# Mutating a nanobody against an SRPBCC family protein

Target, an SRPBCC family protein from Actinomycetes: MRVQLTGHVNVPQPATDSLQLFTPRGEERWVPGWKPRFPEPAPDDTAPGTVFETTGHGETTTWVVIDRTPDRVSYARVTPGSRAGTVTVQARDTTVEVTYDLTALSAAAEPALEEFAAGYGDFLKGWEAAIAEAGLA

Starting nanobody, numbered sequentially along the chain: ELQLVESGGGLVQAGGSLTVSCAASGFTFSYFYMGWSRQAPGKERELVAYITPKGKANYEDTVKGRFTISRDNAKNTLYLQMNSLKPEDTAMYYCARIVSFLDGGLYWGQGTQVTVSG

The predicted pose of the binder on its target:
């Protein structure tokens, strides 16, 4: 099972500056429970090749920064035995476009991925609200 | 400021019932997936039930058929009705706001203790 999910989040202007909210350290500002761990010191947390880890729901995800430009940041990510793929964040005119491209690594992982896909629009609305609540809007 | 305040915990005999509730404030409750996590002594916290903004409920197998999660978006309140309680249901129960399902993004309140004796 593979899903490709694209949607938009309204962000503080200019949208290119708001890309910093979708970085390992930037997400700490608005995502409670997001705690990136860097195995090697990473002064620039979005330098291509940077590795970080996050933990959620008893699972550890390894992330690698694939690419960073003034208007785009992308990551590869793997949760062993569960799911793997990419996350791409692209600044657009007044929004940030977020694309998840994920493949389930087991049949047991498919139900959670299906629920994420079905609720993707609601998650994006929640992210927009969380950014605004943190005083970042 | 964001707050999740759980209440309704207590001591219950095995086979009994209990409802816990969570008062939410400081955010737009109706936009978020909400859930109940629990943590028994010496165990990791586990999400046992969650509910979509529109009211679709989901349950872990160990509580399915015994627990009912519900929400009242007009009152910013989340509920967990627990029936047929077992000693293994003894835990601190936490109201959770779910920002991301896949990559950590749960915010928890202070919890309410549920103790099942017998």
């Amino acid at each position: 099972m593979r899903v490709q999910l694209t949607g938009h989040v309204n962000v503080p202007q200019p949208a290119t500056d708001s890309l910093q909210l979708f970085t390992p350290r930037g997400e700490e500002r608005w995502v409670p429970g997001w705690k990136p761990r860097f195995p090697e010191p990473a002064p620039d947390d979005t330098a291509p090749g940077t590795v970080f880890e996050t933990t959620g729901h008893g699972e550890t995800t390894t992330w690698v920064v694939i690419d960073r430009t003034p208007d785009r940041v992308s990551y590869a990510r793997v949760t062993p035995g569960s799911r793997a793929g990419t996350v791409t964040v692209q600044a657009r005119d007044t929004t940030v476009e977020v694309t998840y491209d994920l493949t389930a690594l087991s049949a047991a992982a498919e139900p959670a991925l299906e629920e994420f896909a079905a609720g993707y629009g609601d998650f994006l609305k929640g992210w927009e609200a969380a950014i605004a609540e943190a005083g970042l809007a | 400021e964001l707050q999740l305040v759980e209440s309704g915990g207590g001591l219950v005999q095995a086979g009994g019932s209990l409802t816990v509730s969570c008062a939410a404030s400081g955010f737009t409750f109706s936009y978020f997936y909400m859930g109940w996590s629990r943590q028994a002594p010496g165990k990791e916290r586990e999400l046992v039930a969650y509910i979509t903004p529109k009211g679709k409920a989901n349950y872990e197998d160990t509580v399915k058929g015994r627990f009912t999660i519900s929400r009242d978006n007009a009152k910013n309140t989340l509920y967990l009705q627990m029936n047929s309680l077992k000693p293994e249901d003894t835990a601190m129960y936490y109201c959770a706001r779910i920002v991301s399902f896949l990559d950590g993004g749960l915010y928890w309140g202070q919890g309410t203790q549920v103790t099942v004796s017998g």

All structures and effects on binding here are a prediction model's presumably reasonable guesses, not measurements.

1. According to the structural model, p.Ser100Asn greatly decreases binding to the target. Ser100, in the binder's CDR3, only grazes target His57. The mutant cannot be placed reliably on the target, so its contacts offer no explanation. The starting design remains the template.

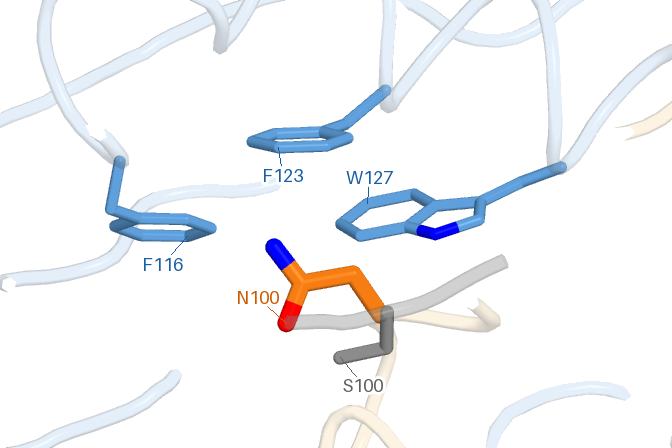
The site of p.Ser100Asn with target Phe116, Phe123 and Trp127; close-ups show old side chains in gray, new ones in orange and target residues in blue. Each close-up shows one of several predicted models, with close polar atoms joined by dashes; the text counts only contacts that most of the models share.

2. Against the target, p.Thr52Ser + p.Ile98Phe + p.Phe101Pro makes for a worse predicted binder. In the template, Thr52 brushes target Glu115 and Ile98 brushes target Phe123, while Phe101 rests on Phe123 and makes a backbone hydrogen bond to target His57. The mutant's placement is uncertain, and no single mutation can be blamed. The template stays.

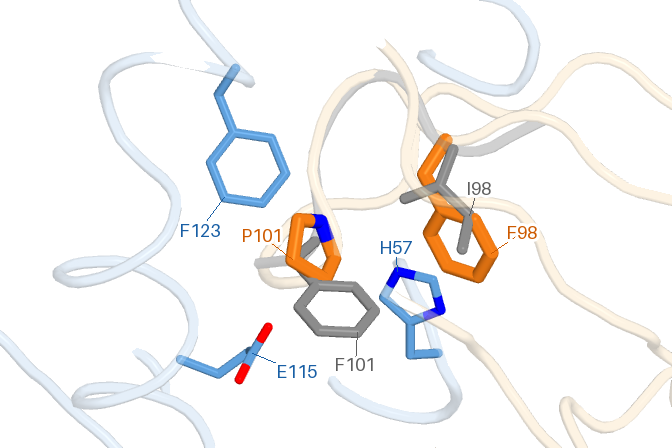
The sites of p.Phe101Pro + p.Ile98Phe with target His57, Glu115 and Phe123.

3. Built from the template, p.Thr52Ser + p.Lys54Arg + p.Phe101Pro is predicted to be much the stronger binder. Pro101 keeps the bond to target His57 and lays its compact ring against target Phe116 as well as Phe123. Binder Ser100 and Gly104 add backbone bonds to His57, although Phe27 and Tyr33 lose contacts. In CDR2, Ser52 and Arg54 merely skim target Glu115 and Asp122, respectively. Proline may steady the loop, but mutant 2 had it too, so Phe98 probably hurt there, Arg54 helps here, or both. This becomes the template.

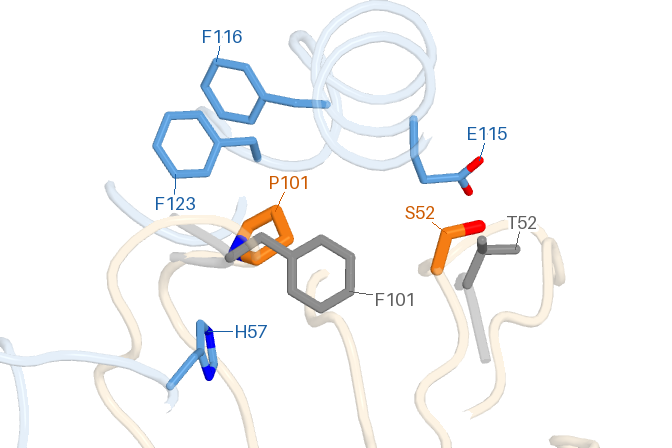
The sites of p.Phe101Pro + p.Thr52Ser with target His57, Glu115, Phe116 and Phe123.

4. In the model, p.Phe27His + p.Ser30Arg + p.Val99Phe increases binding. Where binder Val99 lay against target Val31, Phe99 also reaches Trp30, Phe123, Gly126, Trp127 and Ala130. Neither His27 nor Arg30 in CDR1 holds a lasting contact. An aromatic ring filling this largely hydrophobic patch is the likeliest explanation, though it is not tested alone. All three mutations enter the template.

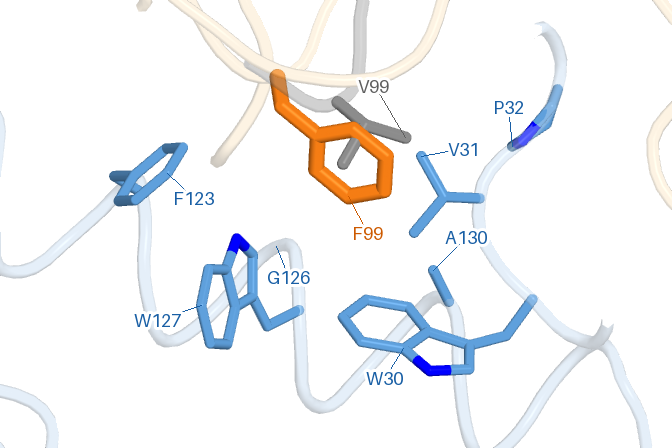
The site of p.Val99Phe with target Trp30, Val31, Phe123 and Trp127.

5. The combination p.Arg97Tyr + p.Phe99Trp + p.Gly104Ala is expected to make a worse binder. Tyr97 gives up arginine's salt bridge to target Glu133. Binder Trp99 covers much the same patch as Phe99, and Ala104 lightly touches target Gly56 and His57. The lost charge pair is a plausible cause, but the larger ring could also contribute. The template is unchanged.

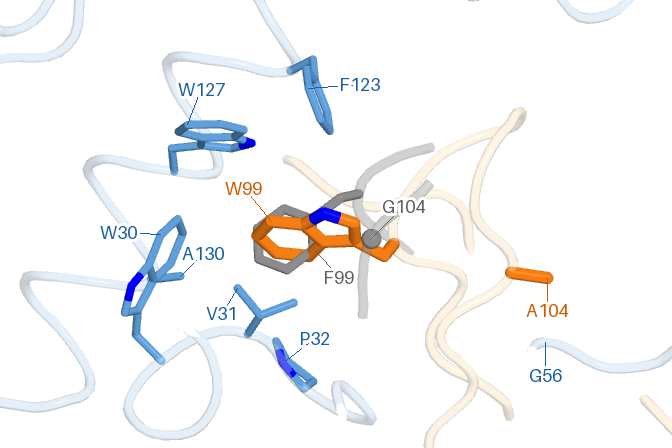
The sites of p.Phe99Trp + p.Gly104Ala with target Trp30, Val31, Gly56 and Trp127.

6. Derived from the template, p.Tyr33Ile + p.Phe99Thr + p.Leu102Gly is modelled as a far weaker binder. Ile33 loses tyrosine's hydrogen bond to target Glu115, and Thr99 retains only Val31 of the target's hydrophobic patch. Gly102 makes a backbone bond to target Thr61 but has no side chain to replace leucine against target Arg83, Ala112, Leu113 and Phe116. Removing so much nonpolar surface probably explains the drop. The mutant is set aside.

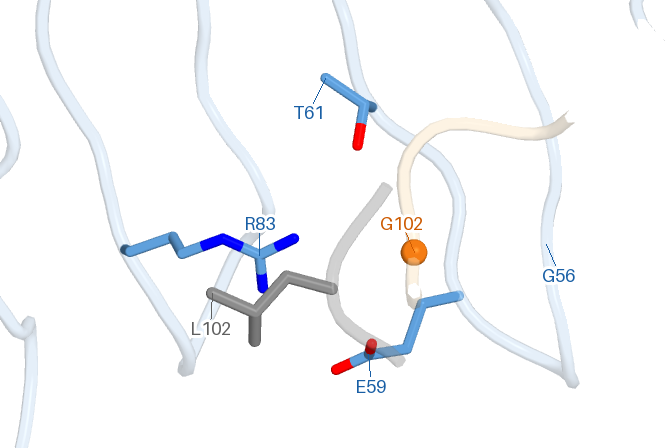
The site of p.Leu102Gly with target Thr61 and Arg83, the old binder laid onto the new pose.

7. According to the model, p.Asp103Met + p.Gly104Gln + p.Gly105Ile sharply decreases binding. Binder Asp103 formed a salt bridge with target Arg77, whereas neutral Met103 leans on target His57. Gln104 finds no stable partner, and Ile105 only grazes target Pro32. Both the missing charge and the loss of two flexible glycines may matter. The template stands.

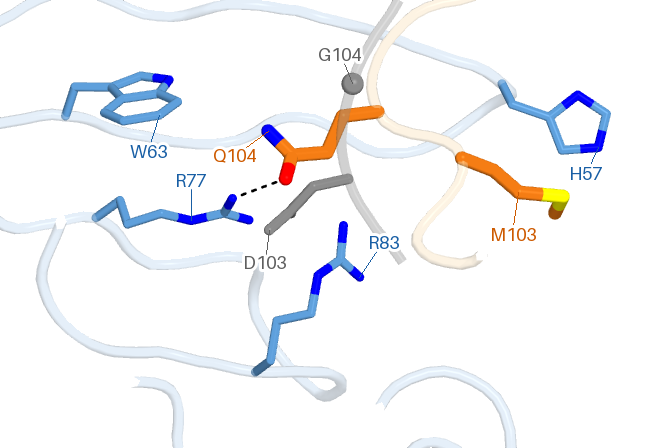
The sites of p.Asp103Met + p.Gly104Gln with target His57 and Arg77, the old binder laid onto the new pose.

8. Against the target, p.Gly26Lys + p.Tyr31Arg + p.Arg97Ala makes for a much worse predicted binder. Binder Tyr31 lay against target Asp122 and Lys125, but Arg31 keeps only the like-charged Lys125. Ala97 loses the salt bridge to target Glu133, which binder Lys26 scarcely reaches. Suspicion again falls on that bridge, and the template is kept.

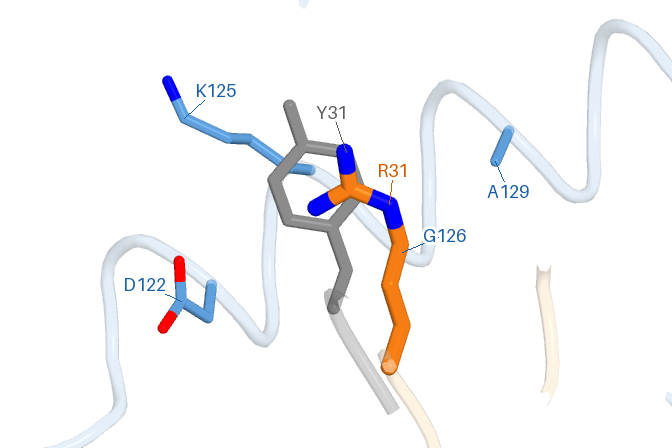
The site of p.Tyr31Arg with target Asp122, Lys125, Gly126 and Ala129.

9. Made from the template, p.Lys56Glu + p.Ser100Arg + p.Gly104Pro is computed to be the weaker binder. Arg100 keeps serine's backbone bond to target His57 and adds a salt bridge to target Glu27, while Pro104 settles against target Thr54, Thr55 and Gly56. These gains do not explain the result. Binder Glu56 now presses on target Glu115, so repulsion between the acids may outweigh them. Nothing is carried forward.

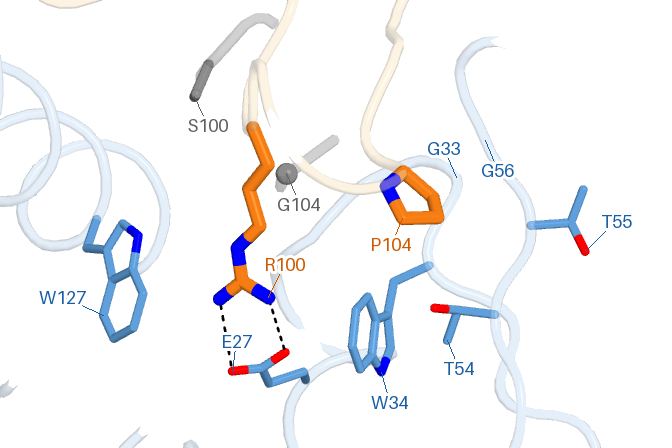
The sites of p.Ser100Arg + p.Gly104Pro with target Glu27, Thr54, Thr55 and Gly56.

10. The model indicates that p.Arg97Gly greatly decreases binding. The salt bridge to target Glu133 disappears, CDR1 contacts shift, and binder Ser100 loses its bond to target His57. This single mutation isolates the value of Arg97. Together with mutants 5 and 8, it suggests that the charge pair anchors the binder, although glycine may also loosen the loop. The template retains Arg97.

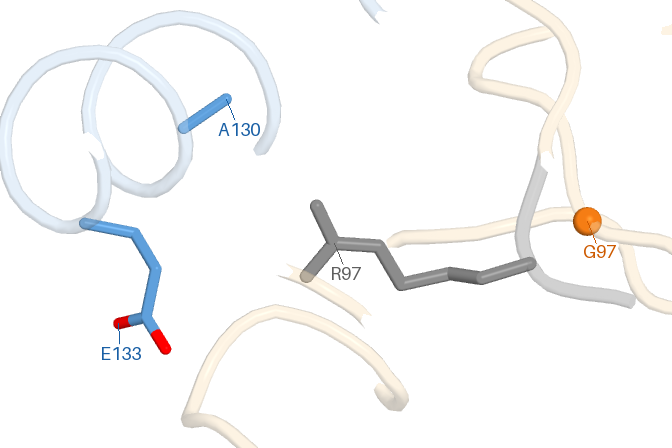
The site of p.Arg97Gly with target Ala130 and Glu133.

11. Against the target, p.Leu102Phe makes for a better predicted binder. Phe102 preserves leucine's packing against target Arg83, Ala112, Leu113 and Phe116 and also reaches the target's own Leu102, though the backbone bond to Arg83 is lost. Elsewhere, binder Arg54 gains a salt bridge to target Glu115. The larger hydrophobic side chain seems to fill this pocket more fully. This mutant becomes the template.

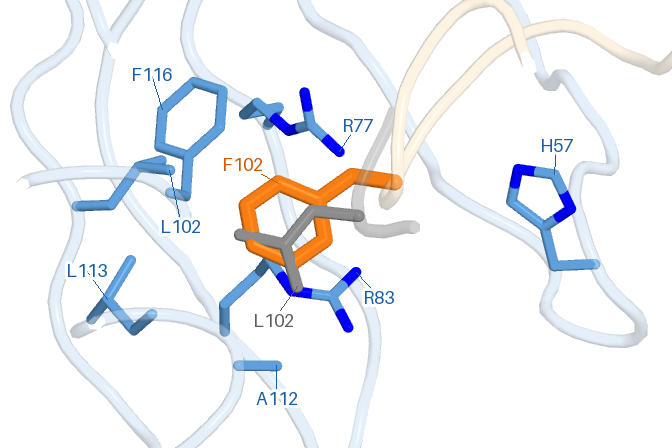
The site of p.Leu102Phe with target Arg83, Leu102, Ala112, Leu113 and Phe116.

12. Built on that template, p.Pro101Phe + p.Phe102Leu + p.Gly105Ala is predicted to bind more weakly. Phe101 sits against target His57 and Ala112 instead of Phe116, and binder Leu102 packs only against target Arg83 and Phe116. Ala105 meets target Trp34 but lacks glycine's backbone-to-backbone hydrogen bond with target Pro32. New backbone bonds from binder positions 101 and 102 apparently do not compensate. The template stays.

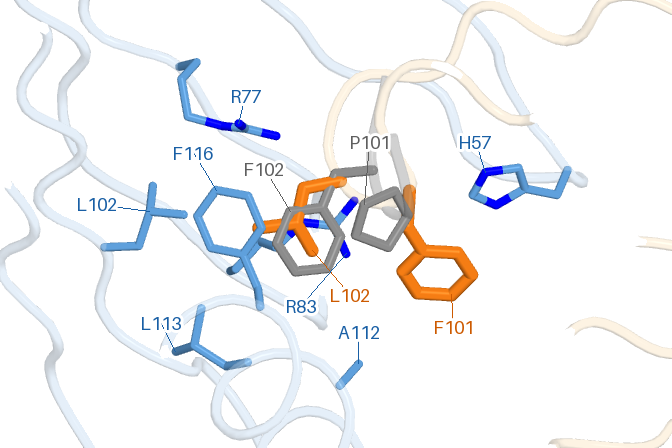
The sites of p.Phe102Leu + p.Pro101Phe with target His57, Arg83, Ala112 and Phe116.

13. In the structural model, p.Arg54His + p.Phe102Gln + p.Gly105His strongly decreases binding. His54 trades the salt bridge with target Glu115 for a hydrogen bond to target Asp122. Gln102 hydrogen-bonds to target Arg83 but lets go of Ala112 and Leu113, suggesting that a polar amide suits this pocket poorly. His105 touches target Val31, Gly33 and Trp34 but loses the bond to Pro32. None of these mutations is kept.

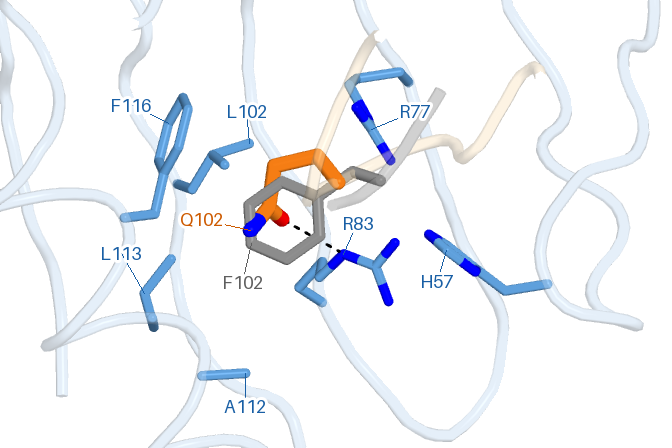
The site of p.Phe102Gln with target Arg83, Leu102, Ala112, Leu113 and Phe116.

14. The combination p.Tyr31Ser + p.Arg54Asn + p.Phe102Gln is expected to make a far worse binder. It removes the ring lying on target Asp122 and Lys125, the charge paired with target Glu115, and the ring in the pocket beside target Leu113. These losses may add up, but the model finds no dependable arrangement from which to read new contacts. The template is unchanged.

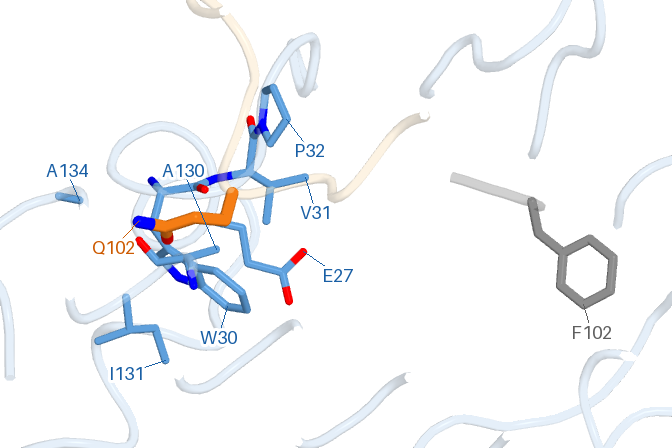
The site of p.Phe102Gln with target Trp30, Val31 and Ala130, the mutant laid onto the earlier design's pose.

15. Derived from the template, p.Pro53His + p.Arg54Thr + p.Ser100Phe is modelled as the weaker binder. His53 keeps proline's contact with target Asp122 and adds Gly119, while Thr54 offers target Glu115 a hydrogen bond in place of a salt bridge. Phe100 nestles among target Val31, Trp34, Phe123 and Trp127 but loses the backbone bond to His57. The added packing presumably fails to repay the polar losses, and the template stands.

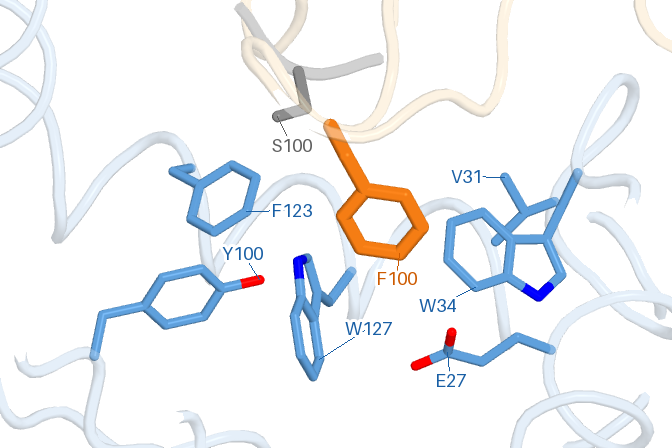
The site of p.Ser100Phe with target Val31, Trp34, Phe123 and Trp127.

The best design overall is mutant 11, which carries p.Phe27His + p.Ser30Arg + p.Thr52Ser + p.Lys54Arg + p.Val99Phe + p.Phe101Pro + p.Leu102Phe. It is predicted to bind far better than the start, through a confidently modelled interface.

Final sequence: ELQLVESGGGLVQAGGSLTVSCAASGHTFRYFYMGWSRQAPGKERELVAYISPRGKANYEDTVKGRFTISRDNAKNTLYLQMNSLKPEDTAMYYCARIFSPFDGGLYWGQGTQVTVSG

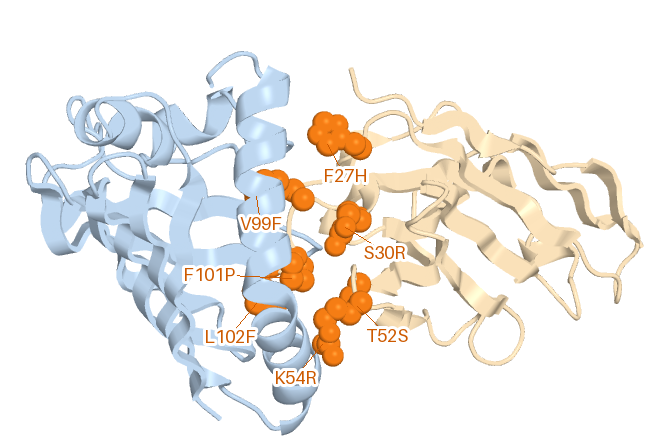
The whole final complex, with the target pale blue, the binder pale orange and side chains that differ from the start as orange spheres.

The predictions favor a binder whose CDR3 fills two hydrophobic sites: Phe99 against target Trp30, Val31 and Trp127, and Phe102 against target Leu102, Leu113 and Phe116, with binder Pro101 between them. Around this core they favor complementary charges, pairing binder Arg97, Arg54 and Asp103 with target Glu133, Glu115 and Arg77, respectively. Small Ser100 and Gly105 in the binder supply backbone bonds, while its aromatic Tyr31 and Phe32 lie along a target helix.

Single mutations support only the choices at binder positions 97, 100 and 102; the rest is inferred from combinations and contacts. The predictions argue against removing Arg97, enlarging Ser100 or the glycines at 104 and 105, making 99 or 102 small or polar, and placing an acid beside target Glu115.